Biochemist: The target is the DNA-deoxyinosine glycosylase from Reinekea.

Target sequence: MSDLIQSFSVASGKAPTTLILGSIPGVASLEASQYYAHPRNAFWPIVCAYYGIDINQDYNVRLEQLNQNGVALWDVLKNAERKGSLDSAIKKHSIIANPIDQWLATQERVKKILLNGGTAKKEFMRHFASYIKNRDIDVIACPSTSPAYAAMRFEEKQQRWHAALSKC

Starting nanobody, numbered sequentially along the chain: QVQLQESGGGLVQAGGSLRLSCAASGSISSINVMGWYRQAPGKQRELVAAISSKGITEYANSVKGRFTISRDNAANTVYLQMNSLKPEDTAVYYCNVLAAYIGAYAKEYWGQGTQVTVSS

Predicted structure:
């Protein structure tokens, strides 16, 4: 049995410089109504270390501090049908993307987009490659922070993410 | 900079119980997640159980209902209660800790491992 999944609204401060996109929330994130809520997801350890955020604070505090550093969070997909929690289980014909191009048009300071994992990269390029082509925005693919992506060690994920976060 | 001390392994008959513990010591700013992994001969290391600082747990399907993970945040210690043990649970069990440092890299630490052997 598949479930219809709706992603969250964009989580942003007033003047973001960086947008981070996942594909669509996993089960733990949907249950908690929080971005990257799975306890073994590397996202929060990586970004909290980079920005000096205490990871053991409540989610809303961590998110506010991340937003204050100019980082907005969203997902590429607005709606999709999925069996279980894995990106590989997404039904291709059910995909509806978030209006990321419309949001970007209102966000003058966004110069960088980080794509969290291969599905986010594939779906972003599928839906928004034409929009990005003529814009001064760096689009950087990053290794998935999902615990399902176990082939890459945490320290290498952290190094690649920190390099992407620091890139001007 | 963080040391992990595992204990509680050993030999036990099928159907028996063991309790593993792992104490983290050293220069620790905060610990995000603590957990247990295991590795049987010729197999890859696999997750057994993990627990966040807020008490959110995860279990491998093969151990659900038989194993319970718990955590003492004040003592920086994680426990694994293993009940109804099966020969298939035989492995070296490793403590795993992700420590986060304000203004620095997060760092993953692994224990030395403790042998658990379940005889039939």
């Amino acid at each position: 049995m598949s479930d219809l999944i709706q992603s969250f609204s964009v989580a942003s401060g007033k003047a973001p410089t960086t947008l981070i996109l996942g594909s669509i929330p996993g089960v733990a994130s949907l249950e908690a109504s929080q971005y990257y809520a799975h306890p073994r997801n590397a996202f929060w350890p990586i970004v909290c270390a980079y920005y000096g955020i205490d990871i053991n604070q409540d989610y809303n505090v961590r998110l506010e501090q991340l937003n204050q550093n100019g980082v907005a969070l969203w997902d590429v997909l607005k709606n999709a049908e999925r069996k279980g929690s894995l990106d590989s289980a997404i039904k291709k014909h059910s995909i509806i993307a978030n209006p990321i191009d419309q949001w970007l048009a209102t966000q003058e300071r966004v110069k960088k987009i980080l794509l969290n994992g291969g599905t986010a990269k594939k779906e972003f390029m599928r839906h928004f490659a034409s929009y990005i082509k003529n814009r001064d925005i760096d689009v950087i693919a990053c290794p998935s922070t999902s615990p399902a992506y176990a082939a890459m060690r945490f320290e290498e994920k952290q190094q690649r993410w920190h390099a992407a976060l620091s890139k001007c | 900079q963080v040391q992990l001390q595992e204990s509680g392994g050993g030999l036990v008959q099928a159907g028996g119980s063991l309790r593993l513990s792992c104490a983290a010591s050293g220069s620790i700013s905060s610990i995000n997640v603590m957990g247990w992994y295991r590795q049987a001969p010729g197999k890859q290391r696999e997750l057994v159980a993990a627990i966040s600082s807020k008490g959110i747990t995860e279990y491998a399907n093969s151990v659900k209902g038989r194993f319970t993970i718990s955590r003492d945040n004040a003592a920086n210690t994680v426990y694994l209660q293993m009940n109804s043990l099966k020969p298939e649970d035989t492995a070296v069990y490793y403590c795993n800790v992700l420590a986060a440092y304000i203004g620095a890299y997060a760092k993953e630490y692994w224990g030395q491992g403790t042998q658990v052997t379940v005889s039939s």

Structural biologist: Every structure and outcome here is a computational prediction, with no laboratory measurement behind it.

Biochemist: What does E58D do in the binder's CDR2?

Structural biologist: Predicted affinity is lower. E58 forms a salt bridge with the target's R40. Aspartate keeps the charge with less reach, and this variant has no reliable docking position. The starting design remains the reference, our best so far.

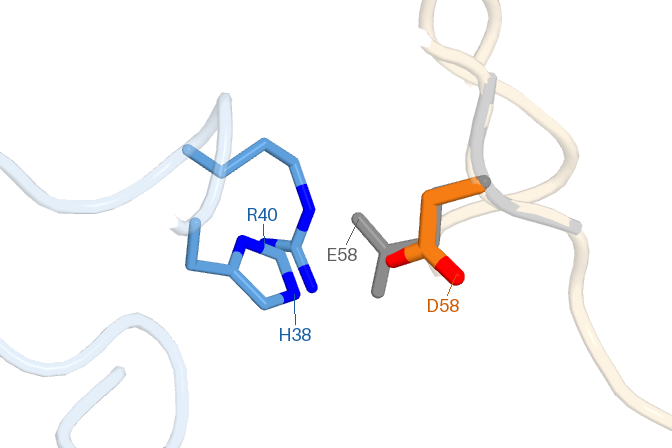
E58D (old side chain gray, new orange) is laid onto the earlier pose beside target H38 and R40 (blue). Each close-up shows one of several predicted models, with close polar atoms joined by dashes; the description keeps to bonds found in a majority of the models.

Biochemist: And I102R, in CDR3?

Structural biologist: The calculation disfavors it. Isoleucine rests against target G52, while the arginine variant cannot be placed with confidence, leaving the cause unclear. I102 stays.

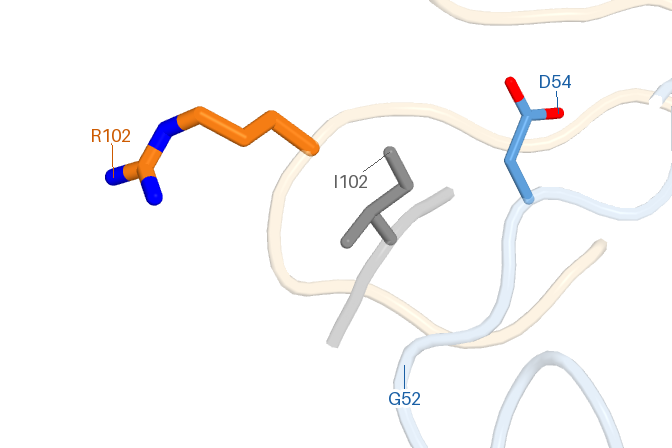
I102R is overlaid on the earlier pose near target G52 and D54.

Biochemist: What about S29W and V33T in CDR1, together with E58D?

Structural biologist: This combination is predicted to stabilize the complex and becomes the reference. S29 has no lasting contact, whereas tryptophan reaches target D54. V33 only grazes target P39; threonine packs there and hydrogen-bonds to its backbone. The binder's D58 keeps the R40 salt bridge and adds packing on target H38. Since E58D alone is disfavored, at least one CDR1 change probably helps.

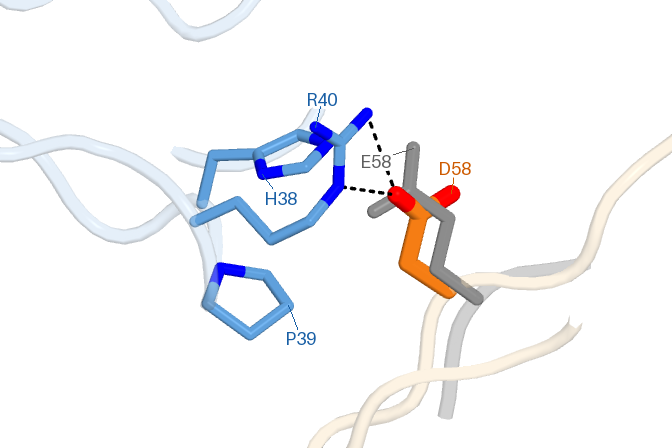
E58D is shown with target H38, P39 and R40.

Biochemist: How does A100L fare in CDR3?

Structural biologist: Predicted affinity is higher, so it is carried forward. Alanine makes no consistent contact, but leucine meets target P45, C48 and A49 on a helix and I55 on the following loop. Covering that nonpolar patch plausibly explains the gain.

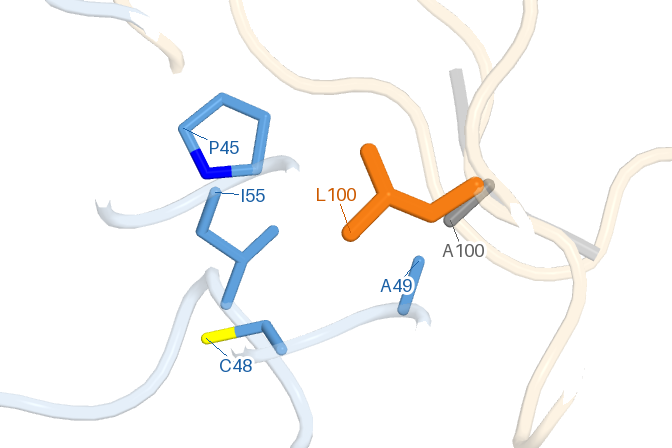
A100L appears with target P45, C48, A49 and I55.

Biochemist: Next come K54R and D58Y, both in the binder's CDR2.

Structural biologist: The pair is much less likely to bind, by the model, and is dropped. The binder's K54 hydrogen-bonds to the backbone of target N56 and pairs with the target's own D58. Arginine could do likewise, but tyrosine cannot form a salt bridge with R40, making it the likelier culprit. No dependable pose emerges to check that.

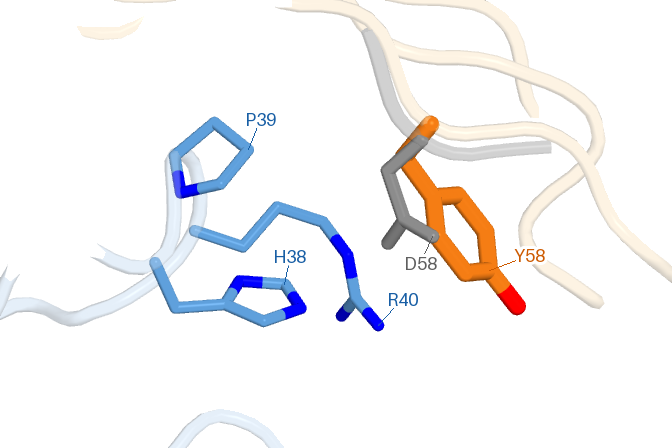
D58Y is laid onto the earlier pose near target H38, P39 and R40.

Biochemist: Suppose the binder takes D58E with K107E in CDR3?

Structural biologist: Predicted affinity is far lower, and the reference holds. The change lengthens the acid facing target H38 and R40. K107 lightly brushes target F154 and E155, so a glutamate there might repel E155. With the docking uncertain, neither change can be singled out.

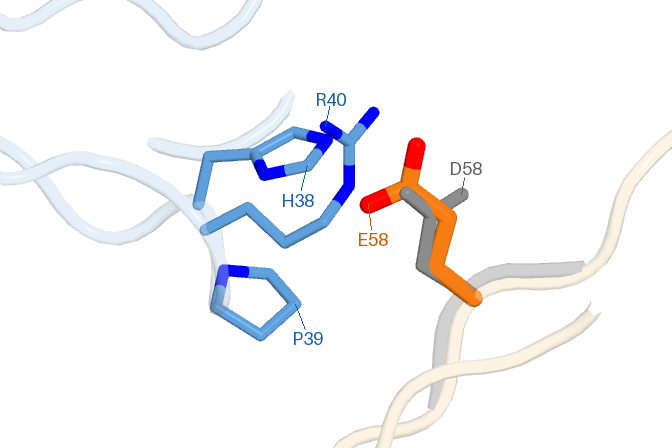
D58E is overlaid on the earlier pose with target H38, P39 and R40.

Biochemist: What happens with A106P in CDR3?

Structural biologist: It is strongly disfavored by the calculation and is discarded. A106 sits against target F154, and its backbone hydrogen-bonds to Q158. Proline lacks an amide hydrogen and restricts the backbone, either of which could upset that arrangement. The model finds no convincing placement.

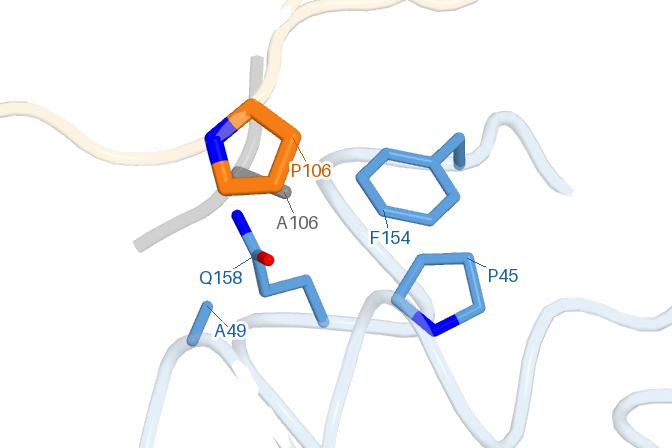
A106P is shown with target P45, A49, F154 and Q158.

Biochemist: And the binder's D58E combined with L100A?

Structural biologist: They are predicted to destabilize the complex greatly, so neither is kept. Alanine gives up the leucine's reach to the nonpolar patch, and no firm pose remains. This variant differs from the third round's design only by glutamate at 58, suggesting that aspartate suits H38 and R40 better once W29 and T33 are present.

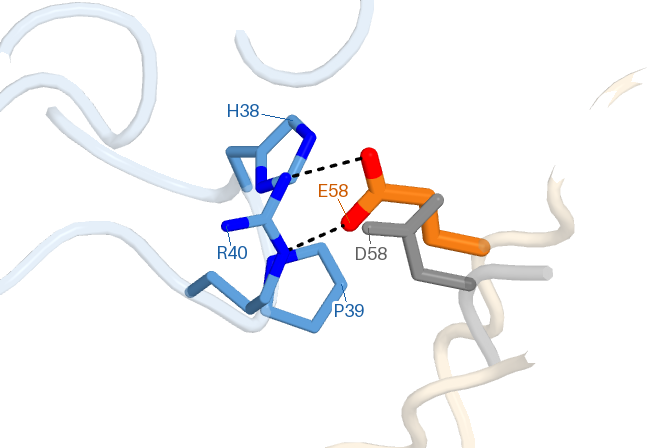
D58E appears beside target H38, P39 and R40.

Biochemist: What about I31V, S53K, T57P and D58G, across CDR1 and CDR2?

Structural biologist: Binding becomes far less likely, by the model, and the set is dropped. The nanobody docks differently, losing the hydrogen bonds from S53 and the I31 backbone to target N56, along with the R40 salt bridge. V31 finds no regular partner. K53 merely skims target Q102, P57 target S94, and G58 target L4, E81 and I96. The blame cannot be divided.

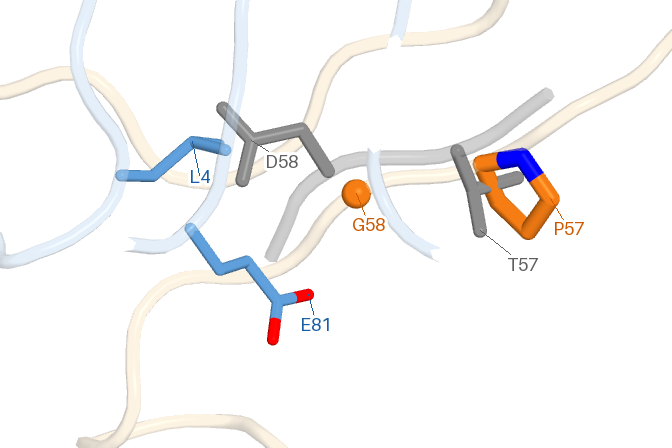
D58G and T57P are shown near target L4 and E81, with the old binder laid onto the new pose.

Biochemist: How does I31L do alone?

Structural biologist: Predicted affinity is much lower, with no trustworthy pose, so I31 stays. Its contact with target N56 is a backbone hydrogen bond, which leucine could also make. The contacts don't explain this result.

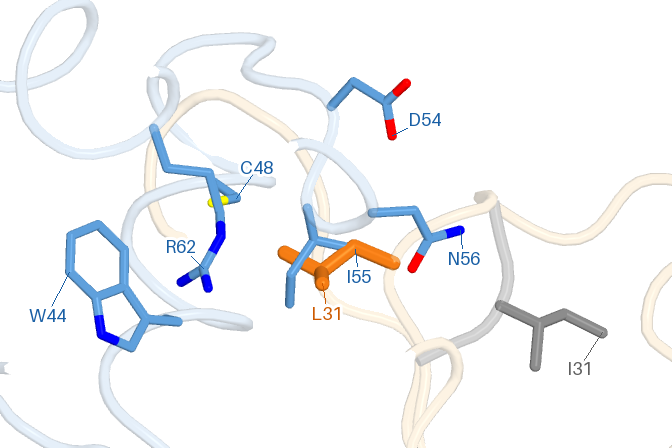
I31L is overlaid on the earlier pose among target W44, C48, D54, I55, N56 and R62.

Biochemist: What does I102R do on the present reference?

Structural biologist: The calculation favors it, and it joins the reference. Here isoleucine only grazes target A49 and G52, while arginine packs against G52. Elsewhere, the binder's D58 gains a hydrogen bond to target H38. The same change is disfavored on the starting design, so its value apparently depends on the surrounding sequence.

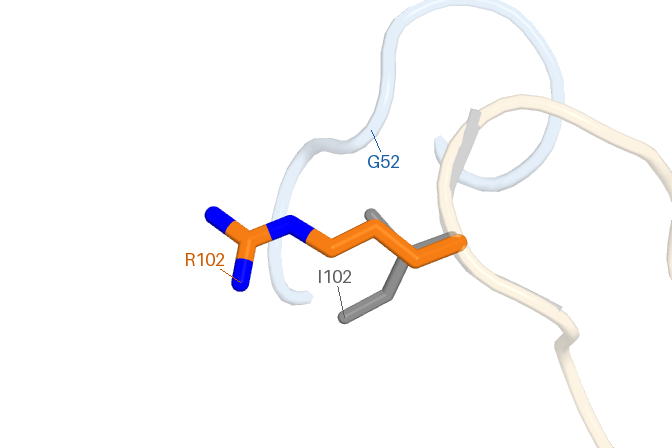
I102R is shown beside target G52.

Biochemist: Next, N32Y in CDR1 with K54R in CDR2?

Structural biologist: Predicted affinity is higher, and both carry forward. N32 touches target I55, and the tyrosine ring extends that packing to P45. Arginine keeps the lysine's bonds to the target's N56 and D58 and adds packing on its Q57 and D58. The binder's S52 also settles against target P39. Either change could be responsible.

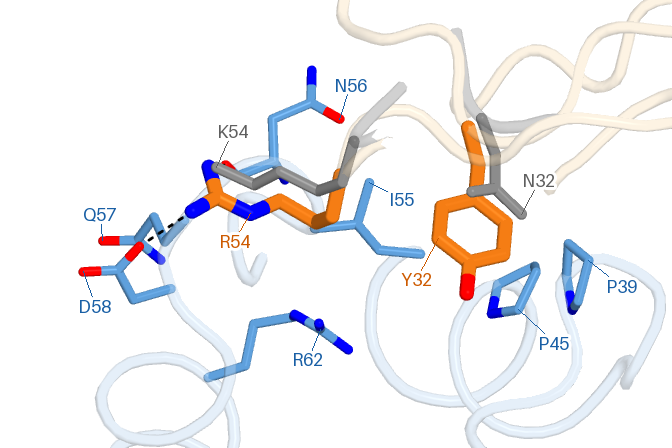
K54R and N32Y appear with target P39, P45, I55, N56, Q57, D58 and R62.

Biochemist: And R54K, D58Q, L98I and A106P together in the binder?

Structural biologist: The calculation heavily disfavors them, and the reference stands. No credible pose remains, but there are several suspects. Glutamine removes the charge facing R40, isoleucine reshapes CDR3's contact with target P45 and F154, and lysine may give up arginine's extra packing. A106P is already strongly disfavored alone.

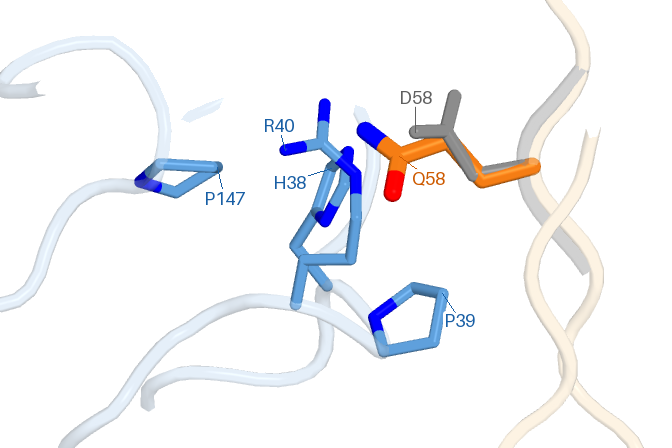
D58Q is laid onto the earlier pose near target H38, P39, R40 and P147.

Biochemist: What about S30R, R54G, A104R and Y105H, spanning all three CDRs?

Structural biologist: This design is more likely to bind, by the model, and becomes the reference. R30 trades serine's hydrogen bond to target N56 for packing along target D54, I55 and N56, plus a salt bridge with that D54. R104 packs on target Y50 and hydrogen-bonds to its backbone, while its own backbone bonds to H162. The backbone bonds from binder 103 and 104 to target A49 disappear, G54 loses arginine's contacts, and H105 is peripheral, like the tyrosine. The gains apparently outweigh the losses, though no change is isolated.

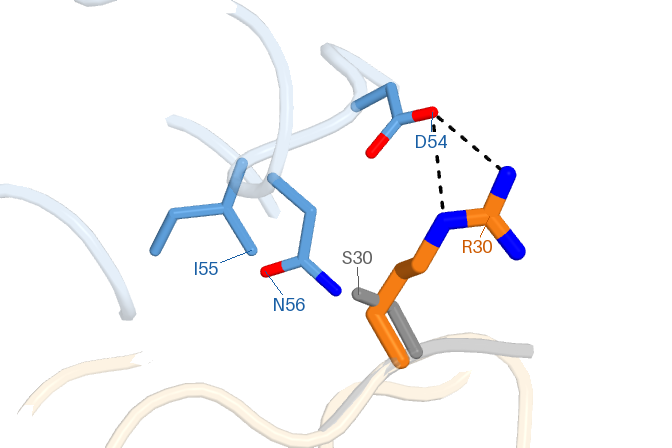
S30R is shown with target D54, I55 and N56.

Biochemist: How do the binder's S53M and L100W fare?

Structural biologist: They are predicted to destabilize the complex substantially and are not kept. Methionine still touches target N56 but loses serine's hydrogen bond. Tryptophan retains target P45, A49 and I55 but misses C48. The binder's E108 gains a backbone bond to target E155, yet W29 loses target G52 and I53, and R30 loses I55. The bulkier side chains may be nudging CDR1 away.

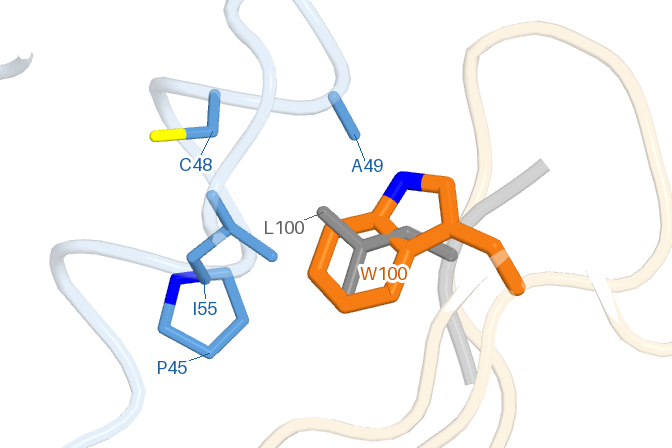
L100W appears with target P45, C48, A49 and I55.

Biochemist: What does R104T do in CDR3?

Structural biologist: Predicted affinity is essentially unchanged, so the reference keeps R104. Threonine loses the target Y50 contacts, and R30 slips off I55. However, the bond to H162 persists, and the backbone bonds from 103 and 104 to A49 return. The two arrangements seem to offset each other.

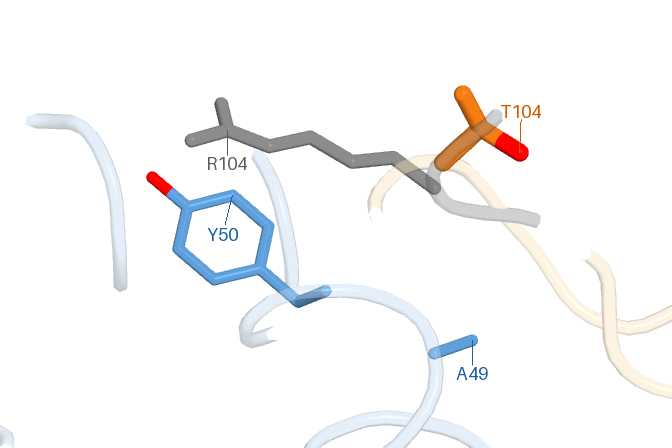
R104T is shown with target A49 and Y50.

Biochemist: And A106L, in the same loop?

Structural biologist: By the model, it is much less likely to bind, so alanine stays. Leucine keeps the contacts with target F154 and Q158 and adds P45, but the binder's W29 loses target G52, I53 and D54. Extra bulk here may tilt the nanobody, costing more than it gains locally.

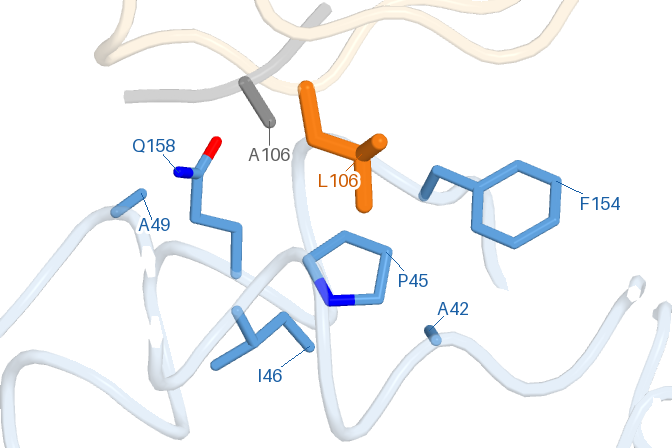
A106L appears among target A42, P45, I46, A49, F154 and Q158.

Biochemist: Which design is best overall?

Structural biologist: The one from the round introducing S30R, R54G, A104R and Y105H. Its predicted affinity is far higher than the starting design's, and its interface is confidently modelled.

Final sequence: QVQLQESGGGLVQAGGSLRLSCAASGSIWRIYTMGWYRQAPGKQRELVAAISSGGITDYANSVKGRFTISRDNAANTVYLQMNSLKPEDTAVYYCNVLALYRGRHAKEYWGQGTQVTVSS

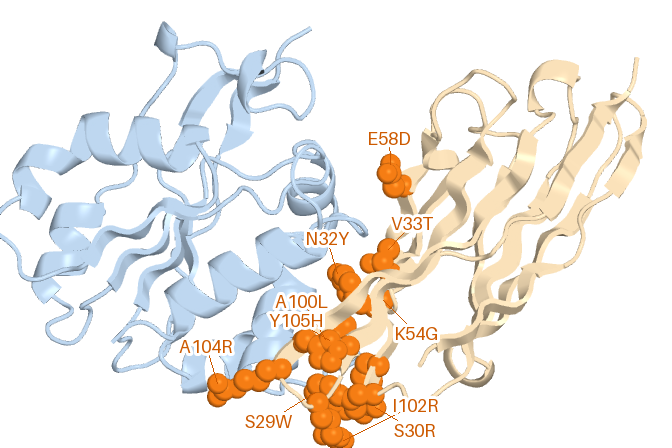
The whole final complex shows the target in pale blue, the binder in pale orange and the side chains that differ from the start as orange spheres.

Biochemist: So what does this target want from a binder?

Structural biologist: At the target's H38–R40 loop, the predictions favor a short acid at binder 58, accompanied by T33 and S52 against P39 and by L47 and A50 against R40. Along the target's G52–N56 loop, the favored design offers aromatic W29, positively charged R30 and small, hydrogen-bonding S53, though each one's share is unresolved.

The nonpolar surface around target P45 takes leucine at binder 100, flanked by Y32 and L98. Binder 106 is best left as alanine against target F154, with its backbone bonding to Q158. Position 104 accepts arginine or threonine, 54 needs no charge in the final design, and arginine at 102 helps only in some backgrounds.

The predictions argue against proline or leucine at 106 and leucine at 31. Combinations that remove the acid at 58 or put tryptophan at 100 also fare badly. Added bulk is favored where it reaches uncovered surface, provided CDR1 stays seated on the target's G52–N56 loop.